Target, regulatory protein RecX from a Bacillota bacterium: MKAEQSEKEALEKAFRYLAQRDRTRGEMAAYLASRGYGEGVIAHTLQRLTSLGYIDDRRFVRQWIAWRRRKSGYHRLRQDLLARGVERQIVDEEMADLSPEDEQEHAIARELARQRMLRYCGDAPEAAARKLAAYLARRGFAFGIISKVVRELMDGPLA

Starting minibinder, 64 residues: MPEFSSQADFLLDIVRNPSDYGLDDDLSPEERADFLRFFRAVLESELPDSEWGEERRELARRAA

Modelled complex:
């Protein structure tokens, strides 16, 4: 009886939390714990939400990537998903078709760098290159991609 | 720009030489805190604590 009332209350809070936006299993667990629910109530609530399709971490990962891909490199997408409470195994499985060194990474990094490099036009060339590289690192691109893009934009004829 | 053999070596160079990469004057406080948390997460996944313990303390100070 106490457990049934706590489970009902936890589920109601969970639906209000979901009404704001999609949540991961880890986010919901942390939220319910912060509201004082015990592990048994939390586990029951998560199982119900998952079985009903209101929590689906694989769907969350796919939507996150679709929304963020044009502005983020592989390492940023991966680490941000982990920070949002998605299990490592799920992140790695859902990102298995992405590579930190592929043509898509290069194309995204190049466009971001092209837009950003105007900010550094007053710097000496070596300083501008280092600032641009650090920017791409923060966006989550691998060094191989960063090195290639910086050379193309700073040393090439179109630069 | 220097050549690096790994992602971790590159990120450590940025952490060790923030002025060379414009981190002290190119970033808002929010941007600085964000990149330090992100770099720390990548470095923690790739390197044992013994190889970058001083940098971990420095990153914690800067993120605070």
């Amino acid at each position: 009886m106490k457990a049934e009332q706590s489970e009902k209350e936890a589920l109601e809070k969970a639906f209000r939390y979901l009404a704001q936006r999609d949540r991961t299993r880890g986010e919901m667990a942390a939220y319910l714990a912060s509201r004082g629910y015990g592990e048994g109530v939390i586990a029951h609530t998560l199982q119900r939400l998952t079985s009903l399709g209101y929590i689906d971490d694989r769907r969350f990962v796919r939507q996150w990537i679709a929304w963020r891909r044009r502005k983020s490199g592989y390492h940023r997408l991966r680490q941000d998903l982990l920070a949002r409470g998605v299990e490592r195994q799920i992140v790695d499985e859902e990102m298995a078709d992405l590579s930190p060194e592929d043509e898509q990474e290069h194309a995204i990094a190049r466009e971001l760098a092209r837009q950003r490099m105007l900010r550094y036009c007053g710097d000496a060339p070596e300083a501008a290159a280092r600032k641009l590289a650090a920017y791409l690192a923060r966006r989550g691109f691998a060094f191989g991609i960063i090195s290639k893009v910086v050379r193309e934009l700073m040393d090439g004829p179109l630069a | 720009m220097p050549e690096f053999s790994s992602q971790a070596d590159f990120l450590l160079d940025i952490v060790r030489n923030p002025s060379d990469y414009g981190l002290d004057d190119d970033l808002s406080p929010e941007e600085r805190a964000d990149f330090l948390r992100f770099f720390r997460a990548v470095l923690e996944s790739e390197l044992p604590d013994s190889e970058w313990g001083e940098e971990r303390r420095e990153l914690a100070r800067r993120a605070a």

All structures and outcomes below were computed, so statements about binding describe predicted interface quality and were never checked by experiment.

## Step 1: positions 20 and 62

The starting binder received p.Asp20Ala and p.Arg62Ala. Asp20, in a loop, had only grazed target Arg130, and Arg62, in helix 3, had no consistent partner. Predicted binding was essentially unchanged, and the parent sequence was retained. Ala20 still grazed Arg130 and Ala62 stayed off the interface, so neither charge appeared to matter much.

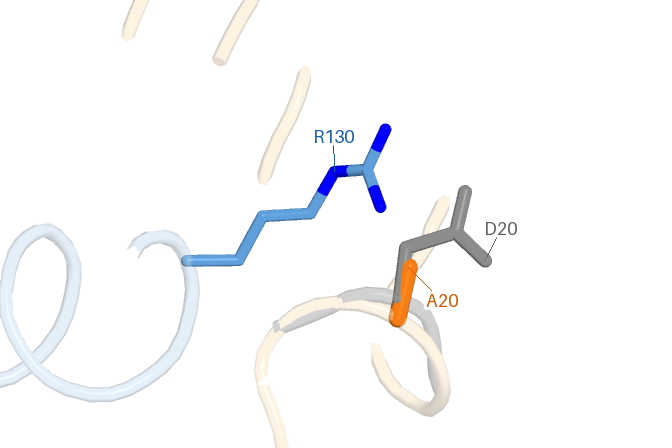
Mutation p.Asp20Ala near Arg130, with the old side chain gray, the new one orange and target residues blue. Only one of the repeated predictions is pictured each time, with dashes for its possible hydrogen bonds; a bond that most other predictions lack is treated as absent in the text.

## Step 2: positions 27 and 41

Here p.Leu27Arg changed a loop residue resting on target Arg138, and p.Ala41Asp a helix 2 residue against target Gln79. The predicted effect was negative, and the pair was dropped. Arg27 found no lasting partner, and Asp41 only skimmed Gln79. Binder Asp26 lost target Arg116 and Tyr120, although Asp25 gained a salt bridge to target Lys131. A positive charge in this basic region may have displaced the loop.

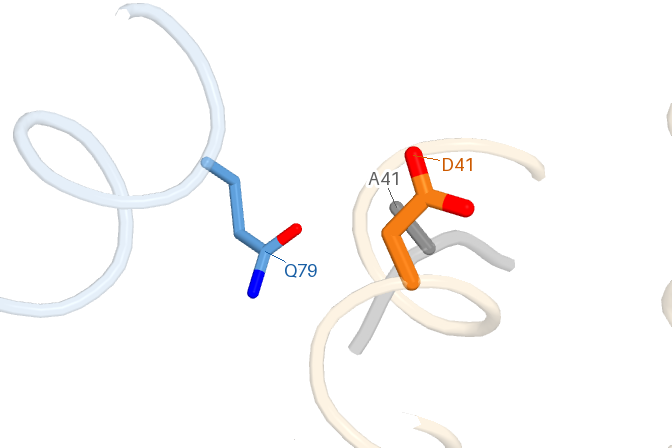
Mutation p.Ala41Asp beside target Gln79.

## Step 3: positions 7 and 45

This step combined p.Gln7Asn in helix 1 with p.Ser45Glu in helix 2. Gln7 had touched target Ala142 and hydrogen-bonded to the backbone of Phe141 and Phe143, while Ser45 had hardly reached target Gln79. Predicted binding was stronger, and this became the parent sequence.

Asn7 kept the Ala142 contact and the bond to Phe143. Glu45 formed salt bridges with target Arg78 and Arg88 and a hydrogen bond to Gln79. A longer, acidic side chain reaching these arginines was the likely source of the gain, though it was not tested alone.

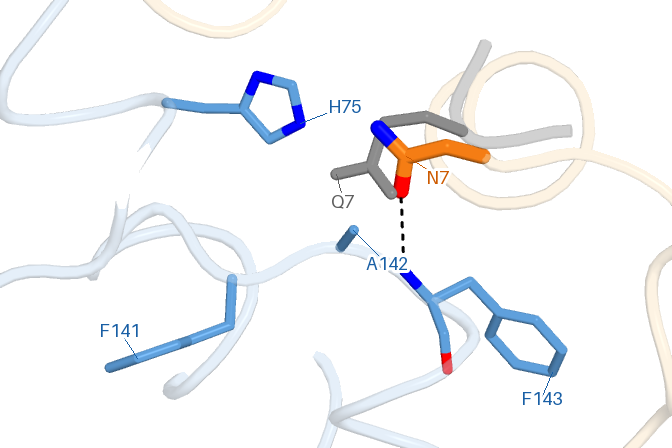
Mutation p.Gln7Asn with target Phe141, Ala142 and Phe143.

## Step 4: positions 10 and 45

Mutation p.Phe10Trp enlarged a helix 1 ring nestled among target Ala133, Ala137, Phe143 and Ile146, while p.Glu45Arg reversed the charge facing target Arg78 and Arg88. The predicted effect was strongly negative, so neither was kept. Trp10 lost Ala137, Arg45 made no salt bridges, and contacts shifted at the binder's N-terminus. Charge repulsion and an oversized ring could each have contributed.

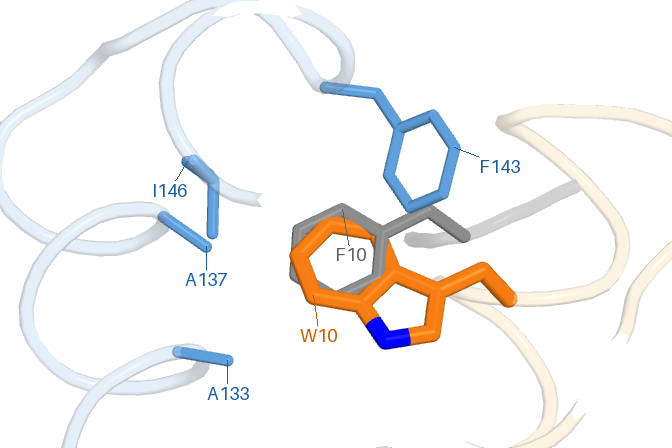
Mutation p.Phe10Trp among target Ala133, Ala137, Phe143 and Ile146.

## Step 5: positions 42 and 45

Next came p.Val42His and p.Glu45Asn, both in helix 2. Val42 had lightly touched target His75 and Gln79, and Glu45 had engaged Arg78, Arg88 and Gln79. The variant was discarded, with weaker predicted binding. His42 settled against His75 and Asn45 still bonded to Gln79, but the salt bridges at position 45 were gone. A neutral amide apparently could not stand in for the carboxylate.

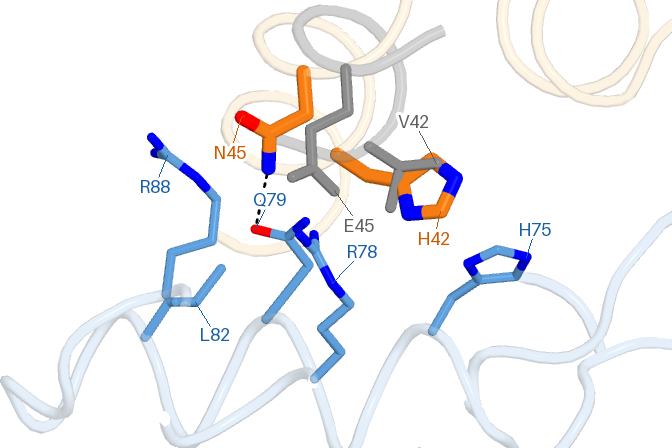
Mutations p.Val42His and p.Glu45Asn near target His75, Arg78, Gln79 and Arg88.

## Step 6: positions 10 and 45

With p.Phe10Tyr, the ring in the target's hydrophobic patch gained a hydroxyl, and with p.Glu45Gln, the partner of target Arg78 and Arg88 lost its charge. Predicted binding was much weaker, and the parent sequence stood. Tyr10 no longer contacted target Ala133, and Gln45 merely brushed its neighbors. A polar group among nonpolar side chains probably compounded the loss of ion pairing.

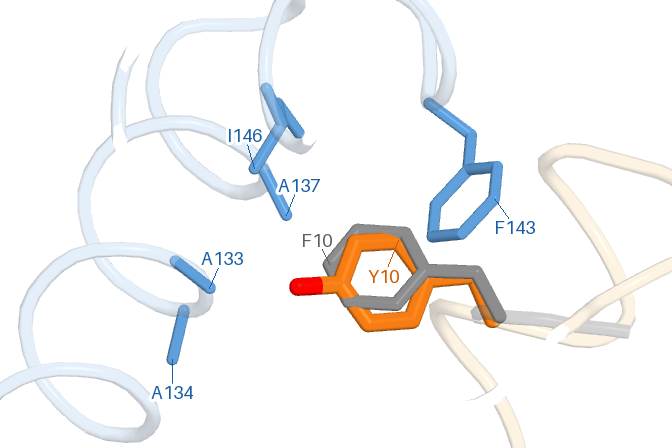
Mutation p.Phe10Tyr with target Ala133, Ala137, Phe143 and Ile146.

## Step 7: positions 34 and 42

Helix 2 received p.Asp34Glu and p.Val42Thr. Asp34 had a salt bridge to target Arg76, and Val42 sat loosely by target His75 and Gln79. The predicted effect was neutral, and neither was adopted. Glu34 preserved the bridge and Thr42 leaned on His75, as suited conservative changes. New salt bridges from binder Asp25 and Asp26 brought no evident benefit.

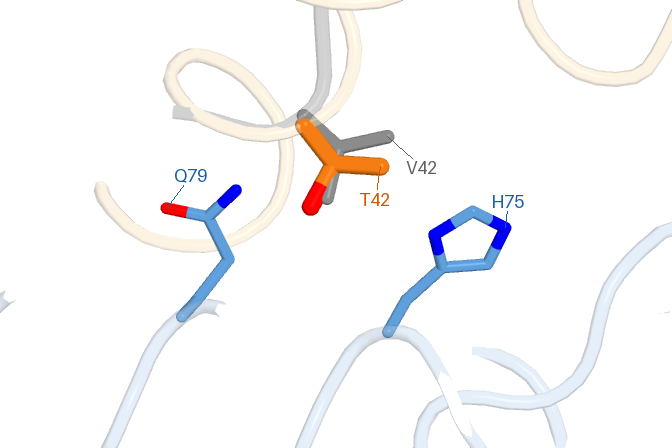
Mutation p.Val42Thr beside target His75 and Gln79.

## Step 8: positions 7 and 38

The mutations were p.Asn7Val and p.Phe38Asp. Asn7 had bonded to the backbone of target Phe143, and Phe38, in helix 2, had lain among target His75, Arg76, Gln79, Arg138 and Gly140. Predicted binding became far weaker, and the pair was rejected. The binder could not be placed reliably, so no new contacts could be read. Valine's side chain cannot hydrogen-bond and aspartate lacks a ring's broad surface, and either loss might have been responsible.

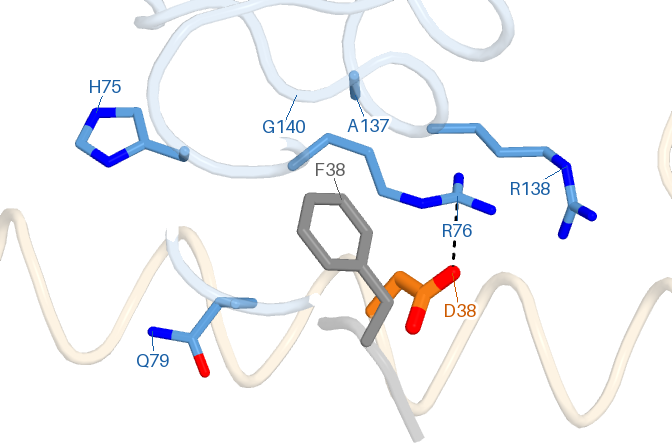
Mutation p.Phe38Asp with target His75, Arg76, Gln79, Arg138 and Gly140.

## Step 9: positions 2 and 45

Mutation p.Pro2Ile, at a loop residue touching target Arg130, accompanied p.Glu45Gln, at the acid bridging target Arg78 and Arg88. The predicted effect was negative, and both were left behind. Ile2 added a contact with target Phe143, but binder Met1 lost Glu126, Ala133 and Phe143. Gln45 hydrogen-bonded to target Arg78 and Gln79, probably a poor substitute for salt bridges. The milder decline than in step 6 hinted that Tyr10 had carried its own cost.

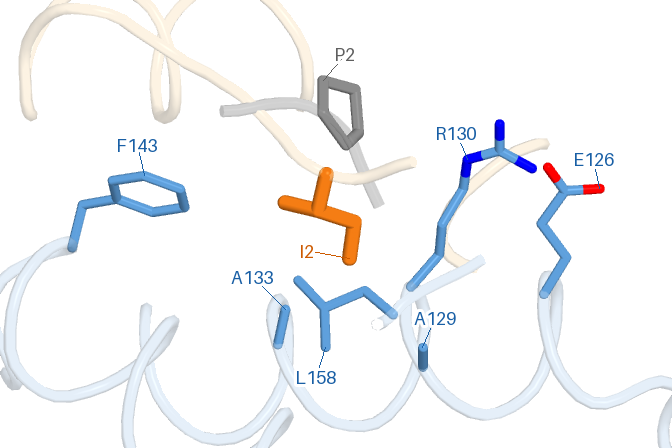
Mutation p.Pro2Ile near target Glu126, Arg130, Ala133 and Phe143.

## Step 10: positions 42 and 45

This time p.Val42Asn replaced the light contact with target His75 and Gln79, and p.Glu45Tyr the charged partner of target Arg78 and Arg88. Weaker predicted binding left the parent sequence in place. Asn42 hydrogen-bonded to His75, and Tyr45 lay against His75 and Arg78. These contacts seemingly did not repay the missing negative charge.

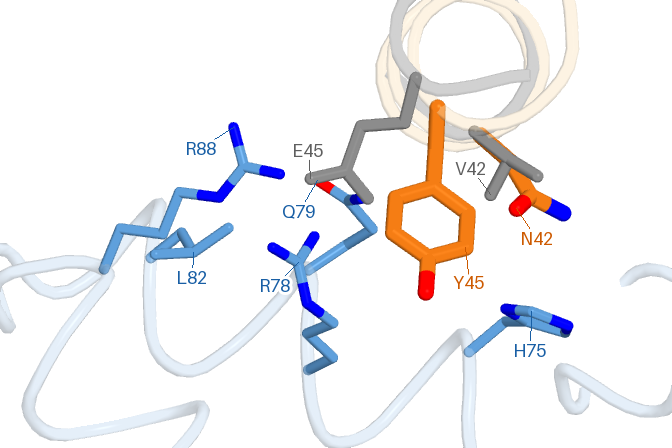
Mutations p.Val42Asn and p.Glu45Tyr with target His75, Arg78, Gln79 and Arg88.

## Step 11: positions 38 and 41

Mutation p.Phe38Asn removed the ring spanning target His75, Arg76, Gln79, Arg138 and Gly140, while p.Ala41Tyr enlarged the residue beside Gln79. The predicted effect was sharply negative, and the variant was abandoned. Asn38 kept only Arg76 and a bond to the Arg138 backbone. Tyr41 bonded to His75, and binder Glu45 lost its bond to Gln79. A ring at position 41 apparently could not replace one at 38, and may have added crowding.

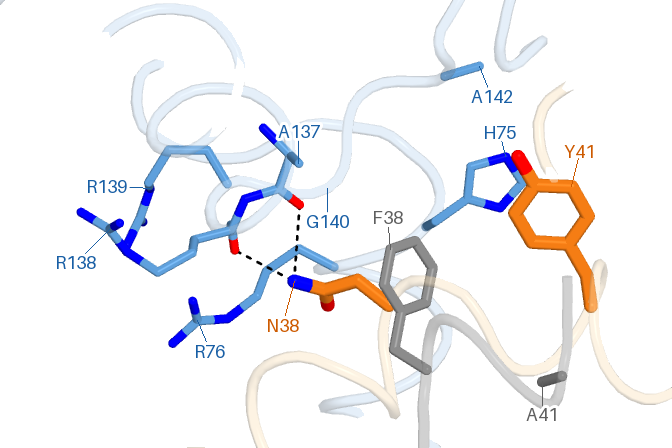
Mutations p.Phe38Asn and p.Ala41Tyr near target His75, Arg76 and Arg138, with the old binder overlaid on the new pose.

## Step 12: positions 26 and 35

The loop received p.Asp26Glu and helix 2 received p.Phe35Val. In the parent sequence, Asp26 had only brushed target Tyr120 and Lys131, and Phe35 had rested on target Arg138. The predicted effect was positive, and both mutations were carried forward.

Glu26 formed salt bridges with target Arg116 and Arg138, and both touched and hydrogen-bonded to Tyr120. Val35 still contacted Arg138. Glutamate's extra methylene plausibly brought the charge within better reach, although the smaller residue at 35 may also have helped.

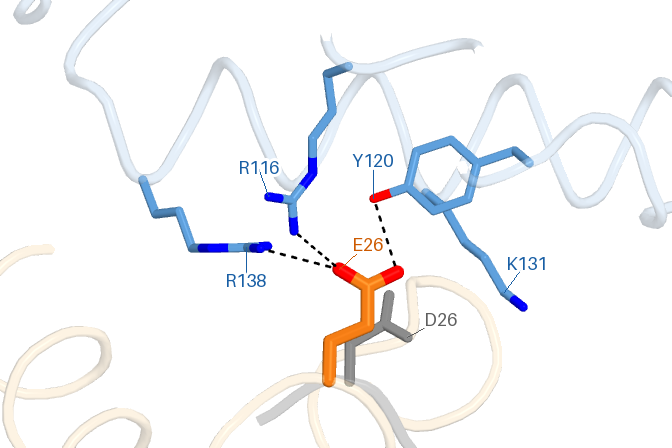
Mutation p.Asp26Glu with target Arg116, Tyr120, Lys131 and Arg138.

## Step 13: positions 38 and 41

Here p.Phe38His altered the ring lying between target His75, Arg76, Gln79, Arg138 and Gly140, and p.Ala41Gly removed the methyl against Gln79. Predicted binding stayed about level, so the parent sequence remained. His38 kept those neighbors except Gly140, while Gly41 scarcely reached Gln79. Set beside Asp38 and Asn38, this suggested that a flat ring mattered more than strict hydrophobicity.

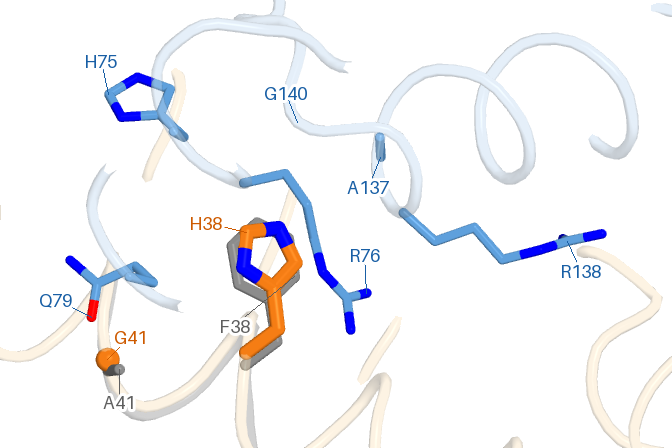
Mutations p.Phe38His and p.Ala41Gly near target His75, Arg76, Gln79 and Arg138.

## Step 14: positions 25 and 46

This step paired p.Asp25Glu, at a loop residue with no regular partner, with p.Glu46Gln, at a helix 2 residue grazing target His75. The predicted effect was negligible, and neither was retained. Glu25 gained a salt bridge to target Lys131, and Gln46 a hydrogen bond to His75. The contacts did not explain the lack of gain, though polar bonds often just replace bonds to water.

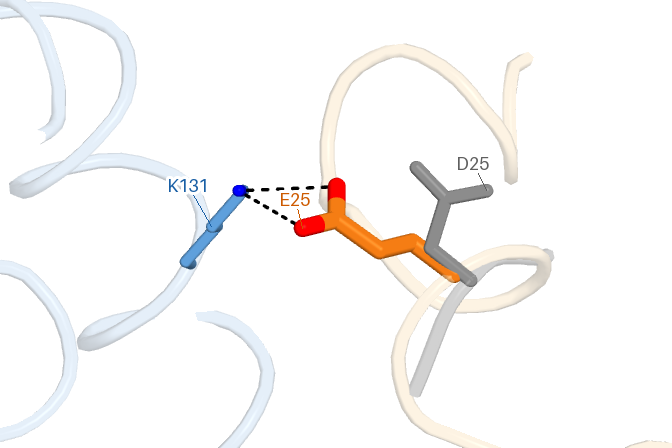
Mutation p.Asp25Glu beside target Lys131.

## Step 15: positions 4 and 41

Mutations p.Phe4Trp and p.Ala41Ser changed an N-terminal loop residue lying on target Phe143 and the small neighbor of target Gln79. Predicted binding was weaker, and they were set aside. Ser41 kept its contact and Trp4 added target Ala133, but binder Met1 lost Glu126, Arg130 and Ala133. The larger ring may have pushed Met1 out of place.

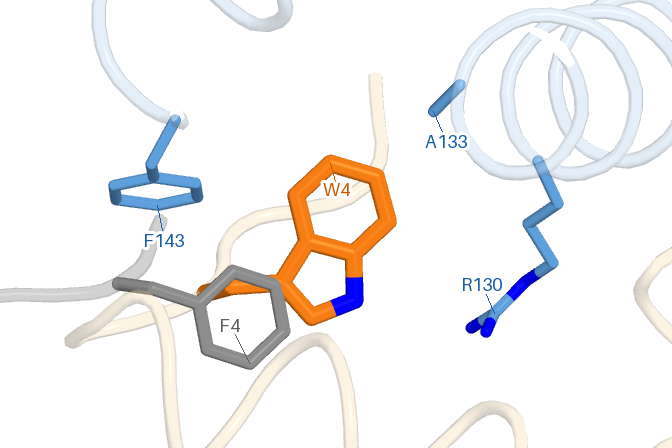
Mutation p.Phe4Trp with target Arg130, Ala133 and Phe143.

## Step 16: positions 4 and 46

With p.Phe4Arg, a charge replaced the ring against target Phe143, and p.Glu46Ser shortened a side chain just reaching target His75. The predicted effect was negative, so the parent sequence stayed. Neither new residue held a contact, and binder Met1 lost target Glu126, Ala129 and Arg130. Phe4 probably helped seat the N-terminus through a snug nonpolar fit.

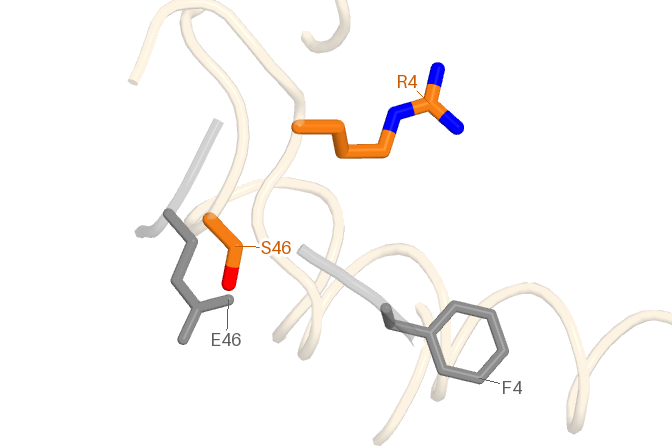
Mutations p.Phe4Arg and p.Glu46Ser, with the old binder overlaid on the new pose and no target residue near enough to draw.

## Step 17: positions 34 and 41

Mutation p.Asp34Ser removed the acid paired with target Arg76, and p.Ala41Val added bulk against target Gln79. Predicted binding hardly moved, and neither was taken forward. Val41 maintained its contact, Ser34 had no partner, and binder Leu27 slipped off target Arg138. The bridge to Arg76 therefore seemed dispensable, unless Val41 offset its loss.

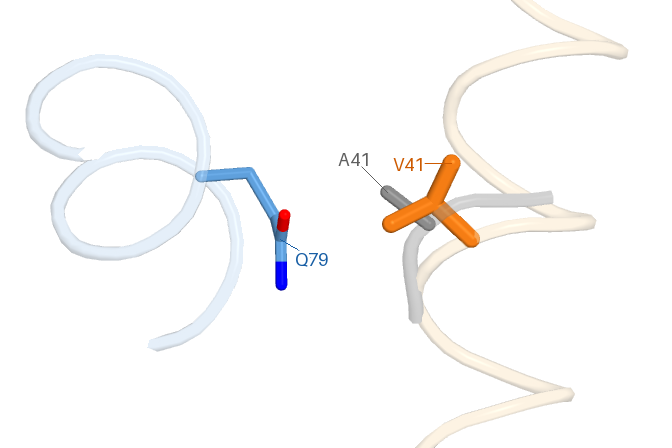
Mutation p.Ala41Val beside target Gln79.

## Step 18: positions 2 and 10

Mutations p.Pro2Val and p.Phe10Ile were made together. Pro2 had skimmed target Arg130 and Phe143, while Phe10 had covered Ala133, Ala137, Phe143 and Ile146. Predicted binding was weaker, and the pair was dropped. Val2 only grazed Arg130, Ile10 reached only Ile146, and binder Met1 again lost contacts. Hydrophobicity alone seemed insufficient at position 10 without phenylalanine's size and shape.

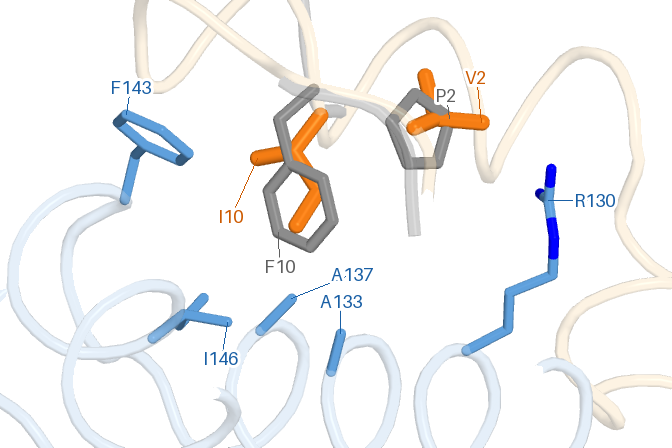
Mutations p.Pro2Val and p.Phe10Ile near target Arg130, Ala133, Ala137, Phe143 and Ile146.

## What the predictions favored

The best design came from step 12 and carried p.Gln7Asn, p.Asp26Glu, p.Phe35Val and p.Ser45Glu. Its interface was modelled with confidence, and its predicted binding was far stronger than that of the starting binder.

Final sequence: MPEFSSNADFLLDIVRNPSDYGLDDELSPEERADVLRFFRAVLEEELPDSEWGEERRELARRAA

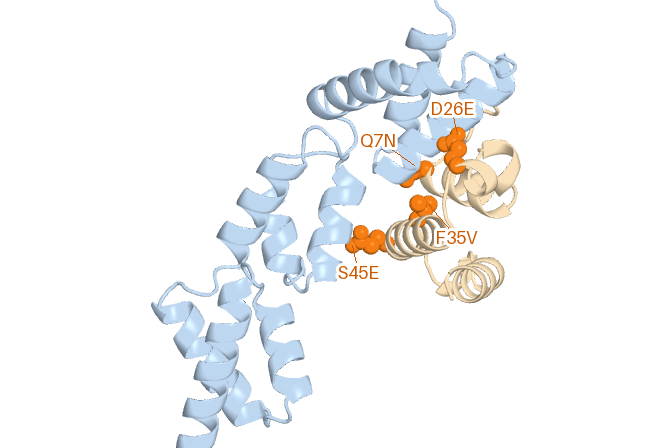
The whole final complex, with the target pale blue, the binder pale orange and the side chains that differ from the start as orange spheres.

Mutations came in pairs, so preferences at single positions remained inferences. The predictions favored glutamate at binder position 45, facing target Arg78 and Arg88, and at 26, facing Arg116, Tyr120 and Arg138. Charges at binder positions 20, 25, 34 and 62 seemed to matter little.

Shape appeared to govern the rest. The models favored binder Phe10 on the target's Ala133, Ala137, Phe143 and Ile146 patch, Phe4 beside Phe143, an undisturbed Met1, and a ring, phenylalanine or histidine, at 38. An amide at position 7 supplied a hydrogen bond to the target backbone. Binder Ile14, Tyr21 and Phe39 also lined the interface but went untested, while valine sufficed at 35, and glycine or valine was tolerated at 41.

The changes to avoid, on these predictions, were removing or reversing the charge at 45, placing small polar residues at 38, swapping Phe4 or Phe10 for residues of different size or polarity, and introducing arginine at 4 or 27 against this arginine-rich target.